The target is an ArsR-family DNA-binding transcriptional regulator from Pseudomonadota.

Target sequence: MTSDGLLQHLPAQALEHIASYFRTLSETTRLRILNVLRAGPCSVGEIAEKVESSPANVSRHLLLLAQQGLVTRESRGNSVFYSVADPSIFALCDLVCNQVAQRWEAHDSQREAFDQARKQAKKRG

Starting binder sequence: SYPSIEEQAKEILKEGEKAFKKIEKKLSGEDRKELQKKFINFLIFIAMLEFLVQNFDDLSKEEKEKQFSKYSKEIFDIFIDQIEKIEERAKKKQ

The predicted pose of the binder on its target:
């Protein structure tokens, strides 16, 4: 095994974790739940209110997120609270969301017509 | 201006491993296990970032390098914060 390629030589188990994370993130309600939890821990009821879904449906999605280690559950007295297990997930979410926004702007016919010389598309550097 | 993504990934993983090993040798038991889990997650998130950035067909090579630089630093800073908190908590137990 070479020392040069952790990212080029991922063991099968690591690839399975990555695939599982992507599968779990491929659902809009779960993305909304993660976005709510970005501001801090929330109870099922608070999440349900903010994502405008039933507590039962939210609980089902939270279980799936917790099974993948994307959220953690903590009892606080008589209530259960959920929080994001590792906020690094938001760096990936921000990357994807920013690229979607940029693609939408890039497909604007105004912008496409203006951008003949990519080097002349107003250098920001 | 920005190194290649491969060069950046190698460097940030090297720096992360260095920080991990520095703290790991000071820990035992559950604290060490928690630290190891955070390090594995760090490796996974860097790998996921590299995969996502490389698959953005509409970005130039330079733009891909810039995006990787930005988000890998965020992931790294989160990882460092996490392991420092574990170390701090472990010192209070002594």
């Amino acid at each position: 095994m070479t020392s040069d390629g952790l990212l080029q030589h991922l063991p099968a188990q690591a690839l399975e974790h990555i695939a599982s994370y992507f599968r779990t993130l491929s659902e809009t309600t779960r993305l909304r739940i993660l976005n709510v939890l970005r501001a801090g821990p929330c109870s099922v009821g608070e999440i349900a209110e903010k994502v405008e879904s039933s507590p039962a449906n939210v609980s089902r999605h939270l279980l799936l997120l917790a099974q993948q280690g994307l959220v953690t559950r903590e009892s606080r007295g008589n209530s259960v609270f959920y929080s994001v297990a590792d906020p690094s997930i938001f760096a990936l979410c921000d990357l994807v969301c920013n690229q979607v926004a940029q693609r939408w702007e890039a497909h604007d016919s105004q912008r496409e017509a203006f951008d003949q010389a990519r080097k002349q598309a107003k250098k920001r550097g | 201006s920005y190194p290649s993504i491969e060069e950046q990934a190698k460097e940030i993983l090297k720096e992360g491993e260095k920080a991990f090993k520095k703290i790991e040798k000071k820990l035992s038991g559950e604290d060490r296990k928690e630290l190891q889990k955070k390090f594995i997650n760090f490796l996974i998130f860097i790998a996921m970032l590299e995969f996502l950035v490389q698959n953005f067909d509409d970005l130039s090579k330079e733009e891909k390098e810039k995006q990787f630089s930005k988000y890998s630093k965020e992931i790294f800073d989160i990882f460092i914060d996490q392991i420092e908190k574990i170390e701090e908590r472990a010192k209070k137990k002594q």

Every structure and binding outcome here comes from prediction, and none has been measured.

The first design makes the change I40Q in helix 2 of the starting binder, where I40 has no consistent contact with the target. Predicted affinity turns out higher, and this design becomes the parent. Q40 makes no consistent contact either, so the interface does not explain the gain. A polar side chain may simply suit a position that the target leaves uncovered.

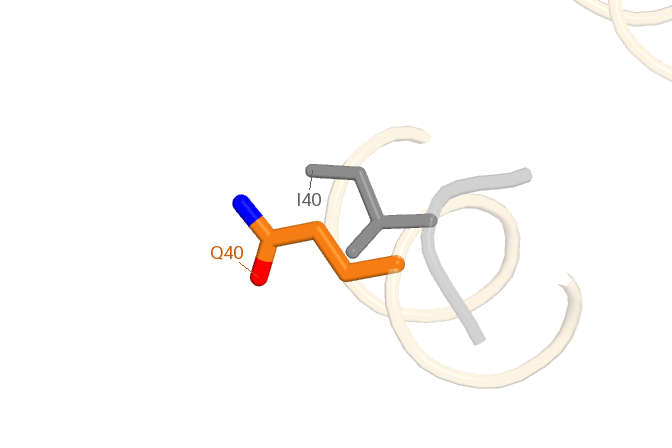
I40Q, with no target residue near enough to draw; close-ups show the old side chain in gray, the new one in orange and target residues in blue. Dashes in these pictures mark polar contacts in a single prediction; the discussion ignores those that don't recur across predictions.

Next comes N41D/F45I, also in helix 2. N41 hydrogen-bonds to the target's Y21, while F45 lies against its Y21, D86, S88, I89 and L92. The pair is predicted to make a looser binder than the parent and is dropped. D41 loses the hydrogen bond and puts a negative charge near the target's D86, and the smaller I45 reaches only L92. Repulsion and lost packing could both contribute, and fresh contacts from the binder's E6 and L52 apparently fail to compensate.

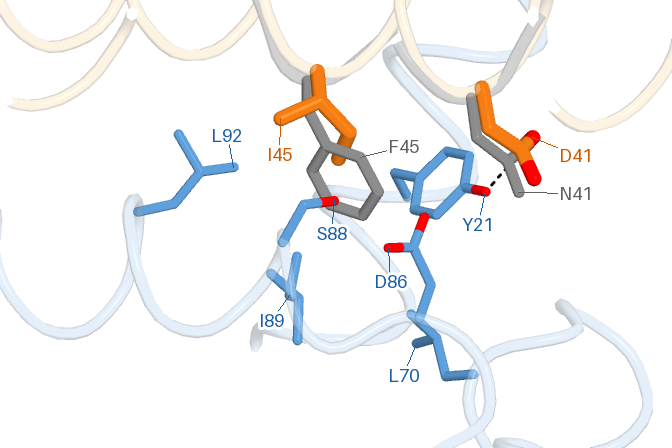
N41D/F45I, with target residues including Y21, D86, S88, I89 and L92.

E6K/L13E changes helix 1, where the binder's E6 touches the target's S3 and its L13 rests against the target's L6. In the model, this variant performs far worse than the parent, which stays. The binder can no longer be placed reliably, so there are no new contacts to read. Putting a charge where two leucines met is plausibly costly, but the charge reversal at position 6 may matter too.

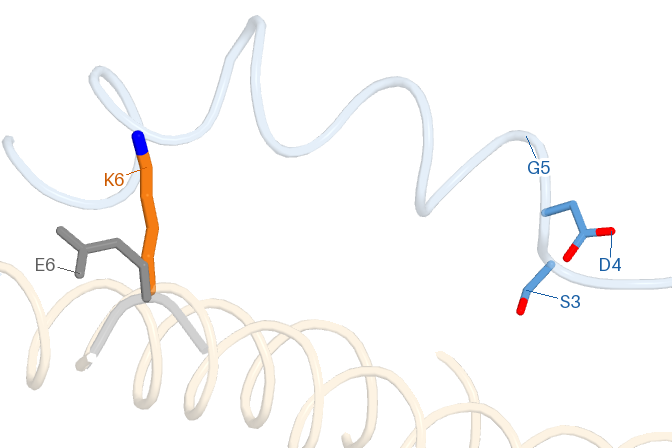
The E6K change, with the target's S3, D4 and G5.

K93R sits near the end of helix 3, where K93 makes no lasting contact with the target. The calculations indicate that it is about neutral toward complex formation, and it is not kept. R93 also stays clear of the target. Exchanging one long, positive side chain for another away from the interface probably leaves binding little to respond to.

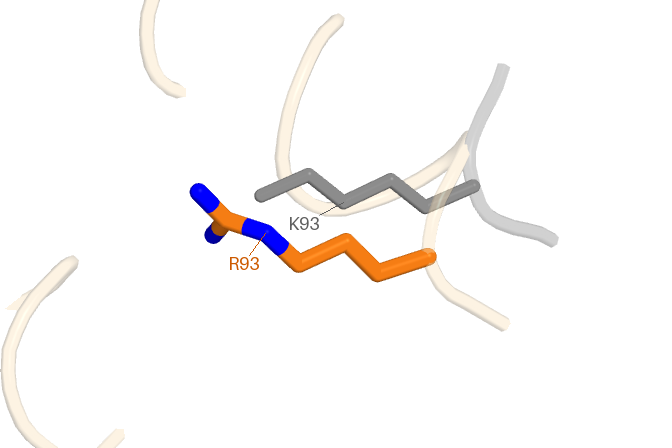
K93R, with no target residue close enough to be drawn.

L49F/L52F replaces two leucines in helix 2. Both touch the target's L92, and L52 also meets its F22. The predicted verdict is a severely impaired binder, so the parent stands. No dependable bound arrangement emerges. Phenylalanine is hydrophobic like leucine but larger and less adaptable in shape, so one or both rings may crowd the space around L92.

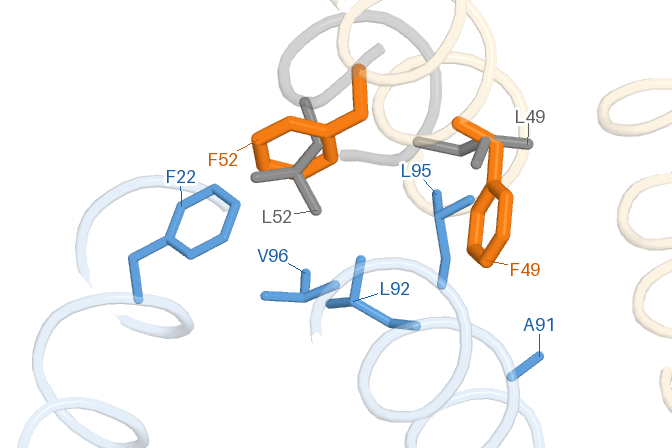
L49F/L52F, with the target's F22, A91, L92, L95 and V96.

In E50G/L52Q, the binder gives up E50, which lies against the target's G5 and L6 and hydrogen-bonds to the L6 backbone, along with L52, the partner of F22 and L92. Its modelled affinity appears far lower than the parent's, and the design is set aside. G50 holds no regular contact, and Q52 keeps L92 but loses F22. Likely costs include the missing hydrogen bond, a polar amide on a greasy surface and glycine's tendency to destabilize helices, though this design cannot separate them.

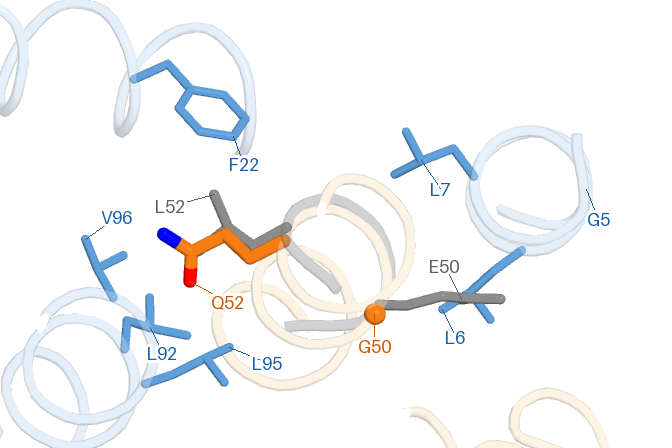
E50G/L52Q, with target residues including G5, L6, F22 and L92.

D58E/I75A alters two separate sites. D58, in the loop after helix 2, forms a salt bridge with the target's R103, and I75, in helix 3, covers the target's S88 and A91. Computed affinity turns out much lower, and neither change is retained. The prediction fails to settle on a trustworthy complex. Since glutamate preserves the charge, the bulk lost at position 75 is the more obvious suspect, although a longer acid could also fit the loop poorly.

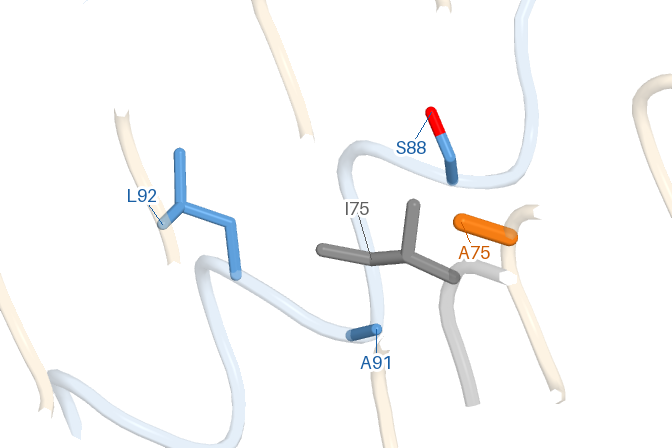
The I75A change, with the target's S88, A91 and L92.

The next design is F51I/E74K. In helix 2, F51 contacts the target's L7 and F22, while E74 in helix 3 sits near the like-charged D94 of the target. Together the changes are predicted to make a tighter binder, and both pass into the new parent. I51 keeps the F22 contact, and K74 only grazes the target's A91. No new salt bridge appears, so relief of repulsion from D94 is a reasonable explanation, though the smaller side chain at 51 may also fit better.

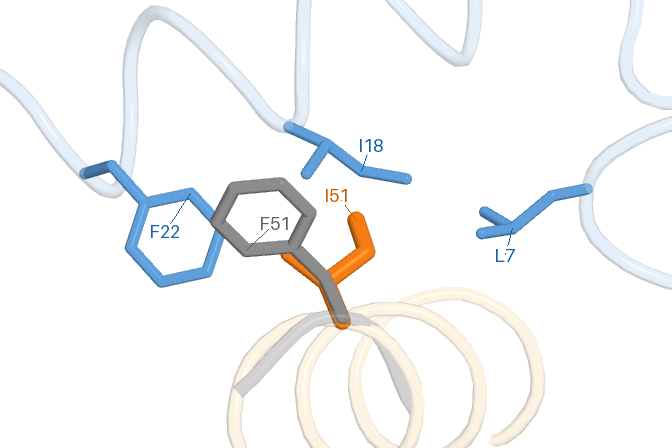
The F51I change, with the target's L7, I18 and F22.

E17R reverses a charge in helix 1, where the binder's E17 just brushes the target's S3. This variant is predicted to perform on par with the parent and is not carried forward. R17 makes glancing contact with the target's M1 and S3, and the binder's L13 regains its contact with L6. The tip of the target chain seems to offer too little grip for the charge here to matter.

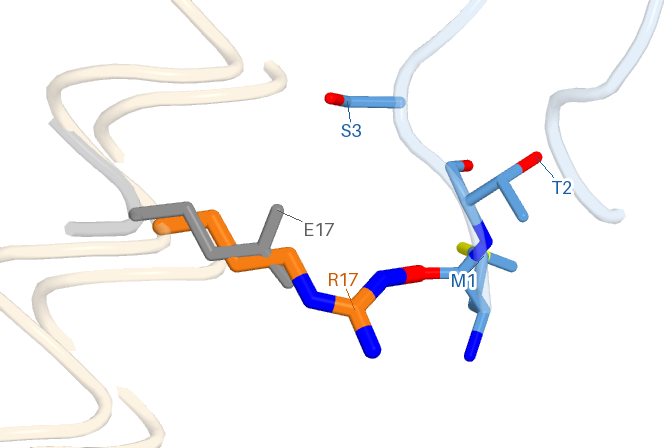
E17R, with the target's M1, T2 and S3.

M48F/I51V returns to helix 2. M48 nestles among the target's I18, Y21, F22 and L92, and I51 touches F22. The calculations indicate that the pair strongly disfavors complex formation, leaving the parent in place. F48 loses I18, and V51 meets L7 instead of F22. The binder's L13, I46 and A47 pick up the target's L6, while its V53 and I75 let go of L95 and A91, respectively. This pattern suggests that the binder shifts, perhaps because a rigid ring cannot follow the space that flexible methionine fills, or because valine is too short.

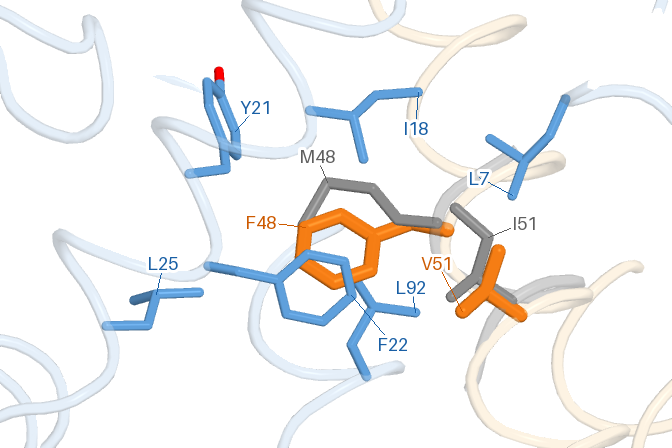
M48F/I51V, with target residues including L7, I18, Y21, F22 and L92.

I44Y/D58W introduces two aromatic residues. I44 in helix 2 touches the target's H17, and D58 in the loop holds the salt bridge to R103. The predicted verdict is an improved binder, which becomes the parent. Y44 spreads across the target's A14, H17 and I18, while W58 lies against R103 and hydrogen-bonds to Q99. Elsewhere, the binder's K38 gains a hydrogen bond to the target's A85 backbone, its L13 and A47 meet L6, and its V53 loses L95. Tryptophan offers arginine a broad, electron-rich face, which may replace the salt bridge well, but either ring could account for the gain.

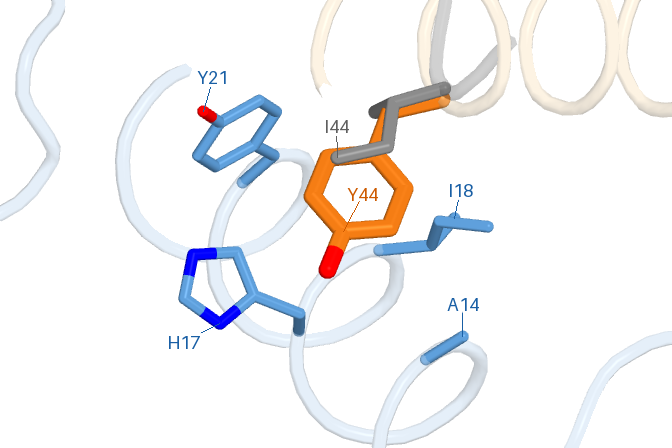
The I44Y change, with the target's A14, H17, I18 and Y21.

Y44F/M48Q follows, with the parent's Y44 contacting the target's A14, H17 and I18, and its M48 contacting I18, Y21, F22 and L92. Predicted affinity seems lower than the parent's, so the design is discarded. F44 trades A14 for Y21, and Q48 keeps all of methionine's neighbors. The binder's N41 gains a hydrogen bond to D86, but its K38 and E50 lose theirs to the target backbone. Keeping the same neighbors need not mean keeping the same energy: burying glutamine's amide among largely nonpolar side chains probably costs favorable interactions with water.

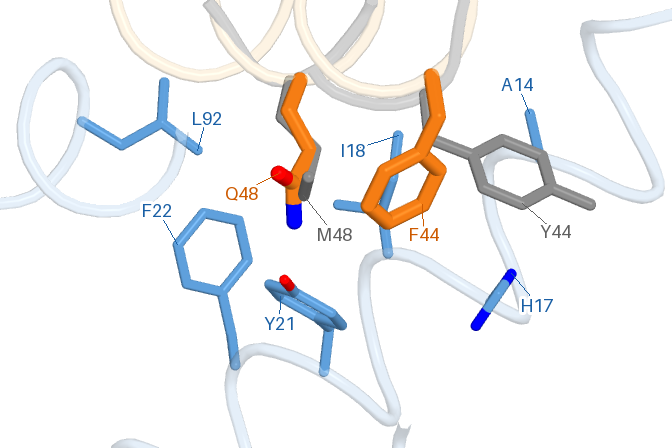
Y44F/M48Q, with the target's A14, H17, I18, Y21, F22 and L92.

L52Y is a single change to a leucine that, in this parent, contacts the target's F22, L92, L95 and V96. Modelled affinity turns out far lower, and L52 stays. Y52 keeps the other contacts but loses L95. The site likely needs both a compact shape and a nonpolar surface, and tyrosine brings a large ring and a hydroxyl. That reading also fits the earlier designs containing F52 and Q52, although each carried another change.

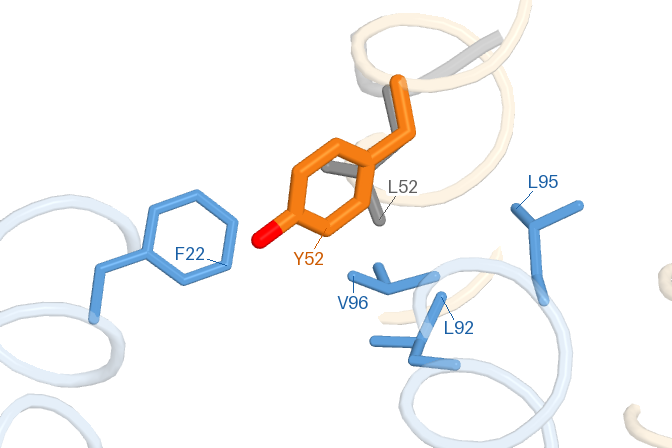
L52Y, with the target's F22, L92, L95 and V96.

Y44I restores the starting residue in place of the tyrosine that covers the target's A14, H17 and I18. The resulting binder is expected to be neither appreciably tighter nor looser, and the parent keeps Y44. I44 touches H17 and Y21, and the binder's E50 loses its packing against L6. Because the tyrosine can go at little cost, D58W probably supplied most of the gain from I44Y/D58W. Tolerance at 44 also makes M48Q the likelier cause of the decline with Y44F/M48Q.

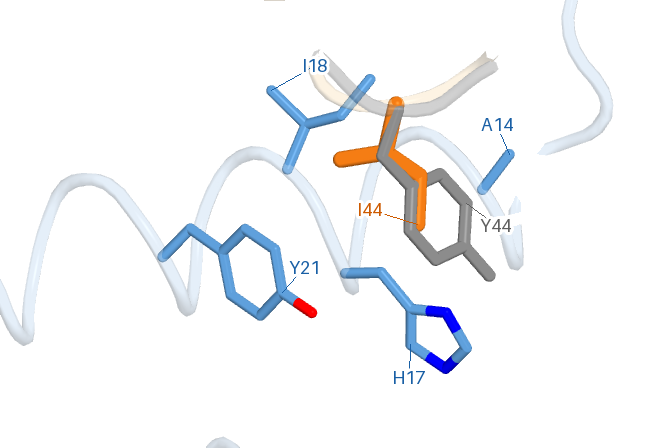
Y44I, with the target's A14, H17, I18 and Y21.

In F45K/I51M, the outgoing F45 lies against the target's D86, S88, I89 and L92, and I51 against its L7 and F22. The variant performs worse than the parent in the prediction and is not adopted. K45 forms a salt bridge with D86 and touches Y21, S88 and L92, but loses I89, while M51 keeps isoleucine's partners. The binder's K38 also loses its hydrogen bond to A85. The salt bridge may not repay the loss of a broad hydrophobic ring, consistent with the design containing I45, though M51 could share responsibility.

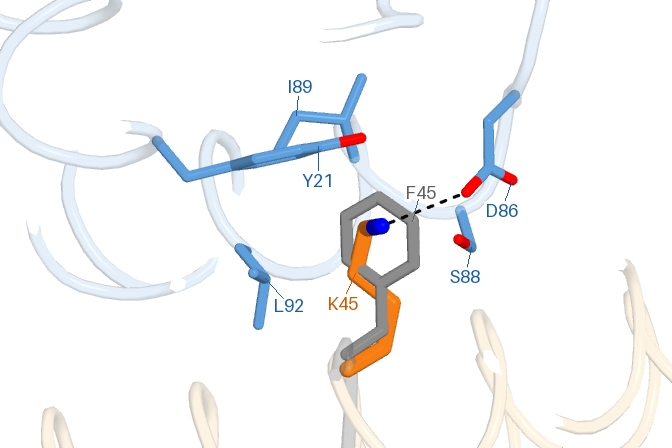
The F45K change, with the target's Y21, D86, S88, I89 and L92.

I78L exchanges isomers in helix 3, where I78 rests on the target's P87. The calculations indicate an essentially neutral effect on complex formation, and the parent is retained. L78 makes the same contact, suggesting that this edge of the interface accepts either branching pattern in a hydrophobic side chain of this size.

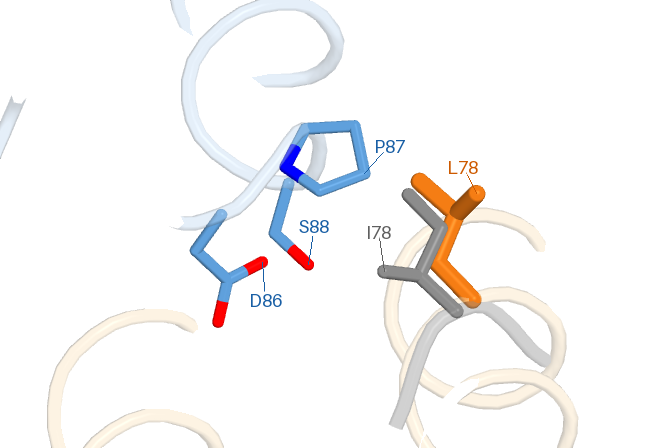
I78L, with the target's D86, P87 and S88.

The best design overall is I40Q/I44Y/F51I/D58W/E74K. It is predicted to bind far better than the starting binder, with a confidently modelled interface.

Final binder sequence: SYPSIEEQAKEILKEGEKAFKKIEKKLSGEDRKELQKKFQNFLYFIAMLEILVQNFDWLSKEEKEKQFSKYSKKIFDIFIDQIEKIEERAKKKQ

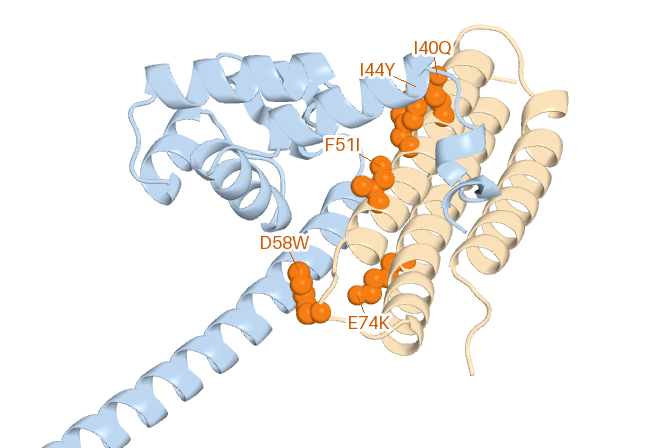
The whole final complex, with the target in pale blue, the binder in pale orange and side chains that differ from the start as orange spheres.

For this target, the predictions favor a closely fitted hydrophobic face on binder helix 2, covering the target's I18, Y21, F22, I89, L92, L95 and V96. The clearest preference is for compact leucine at 52. Evidence from paired changes also supports flexible, nonpolar methionine at 48, phenylalanine at 45 and leucine at 49, with isoleucine serving well at 51.

Around that core, the models favor tryptophan at 58 against the target's Q99 and R103, and possibly lysine over an acid at 74, near D94. They support keeping L13 and E50 against the target's L6, and I75 over S88 and A91, though none was tested alone. The binder's F56, Q67 and Y71 also contact the target's L95 but were never varied. Glutamine is preferred to isoleucine at 40 for reasons the contacts do not reveal, while 17, 44, 78 and 93 tolerate the alternatives tried singly. The predictions argue against extra rings at 48, 49 or 52, polar or charged groups in the hydrophobic core, and acids beside the target's D86 or D94.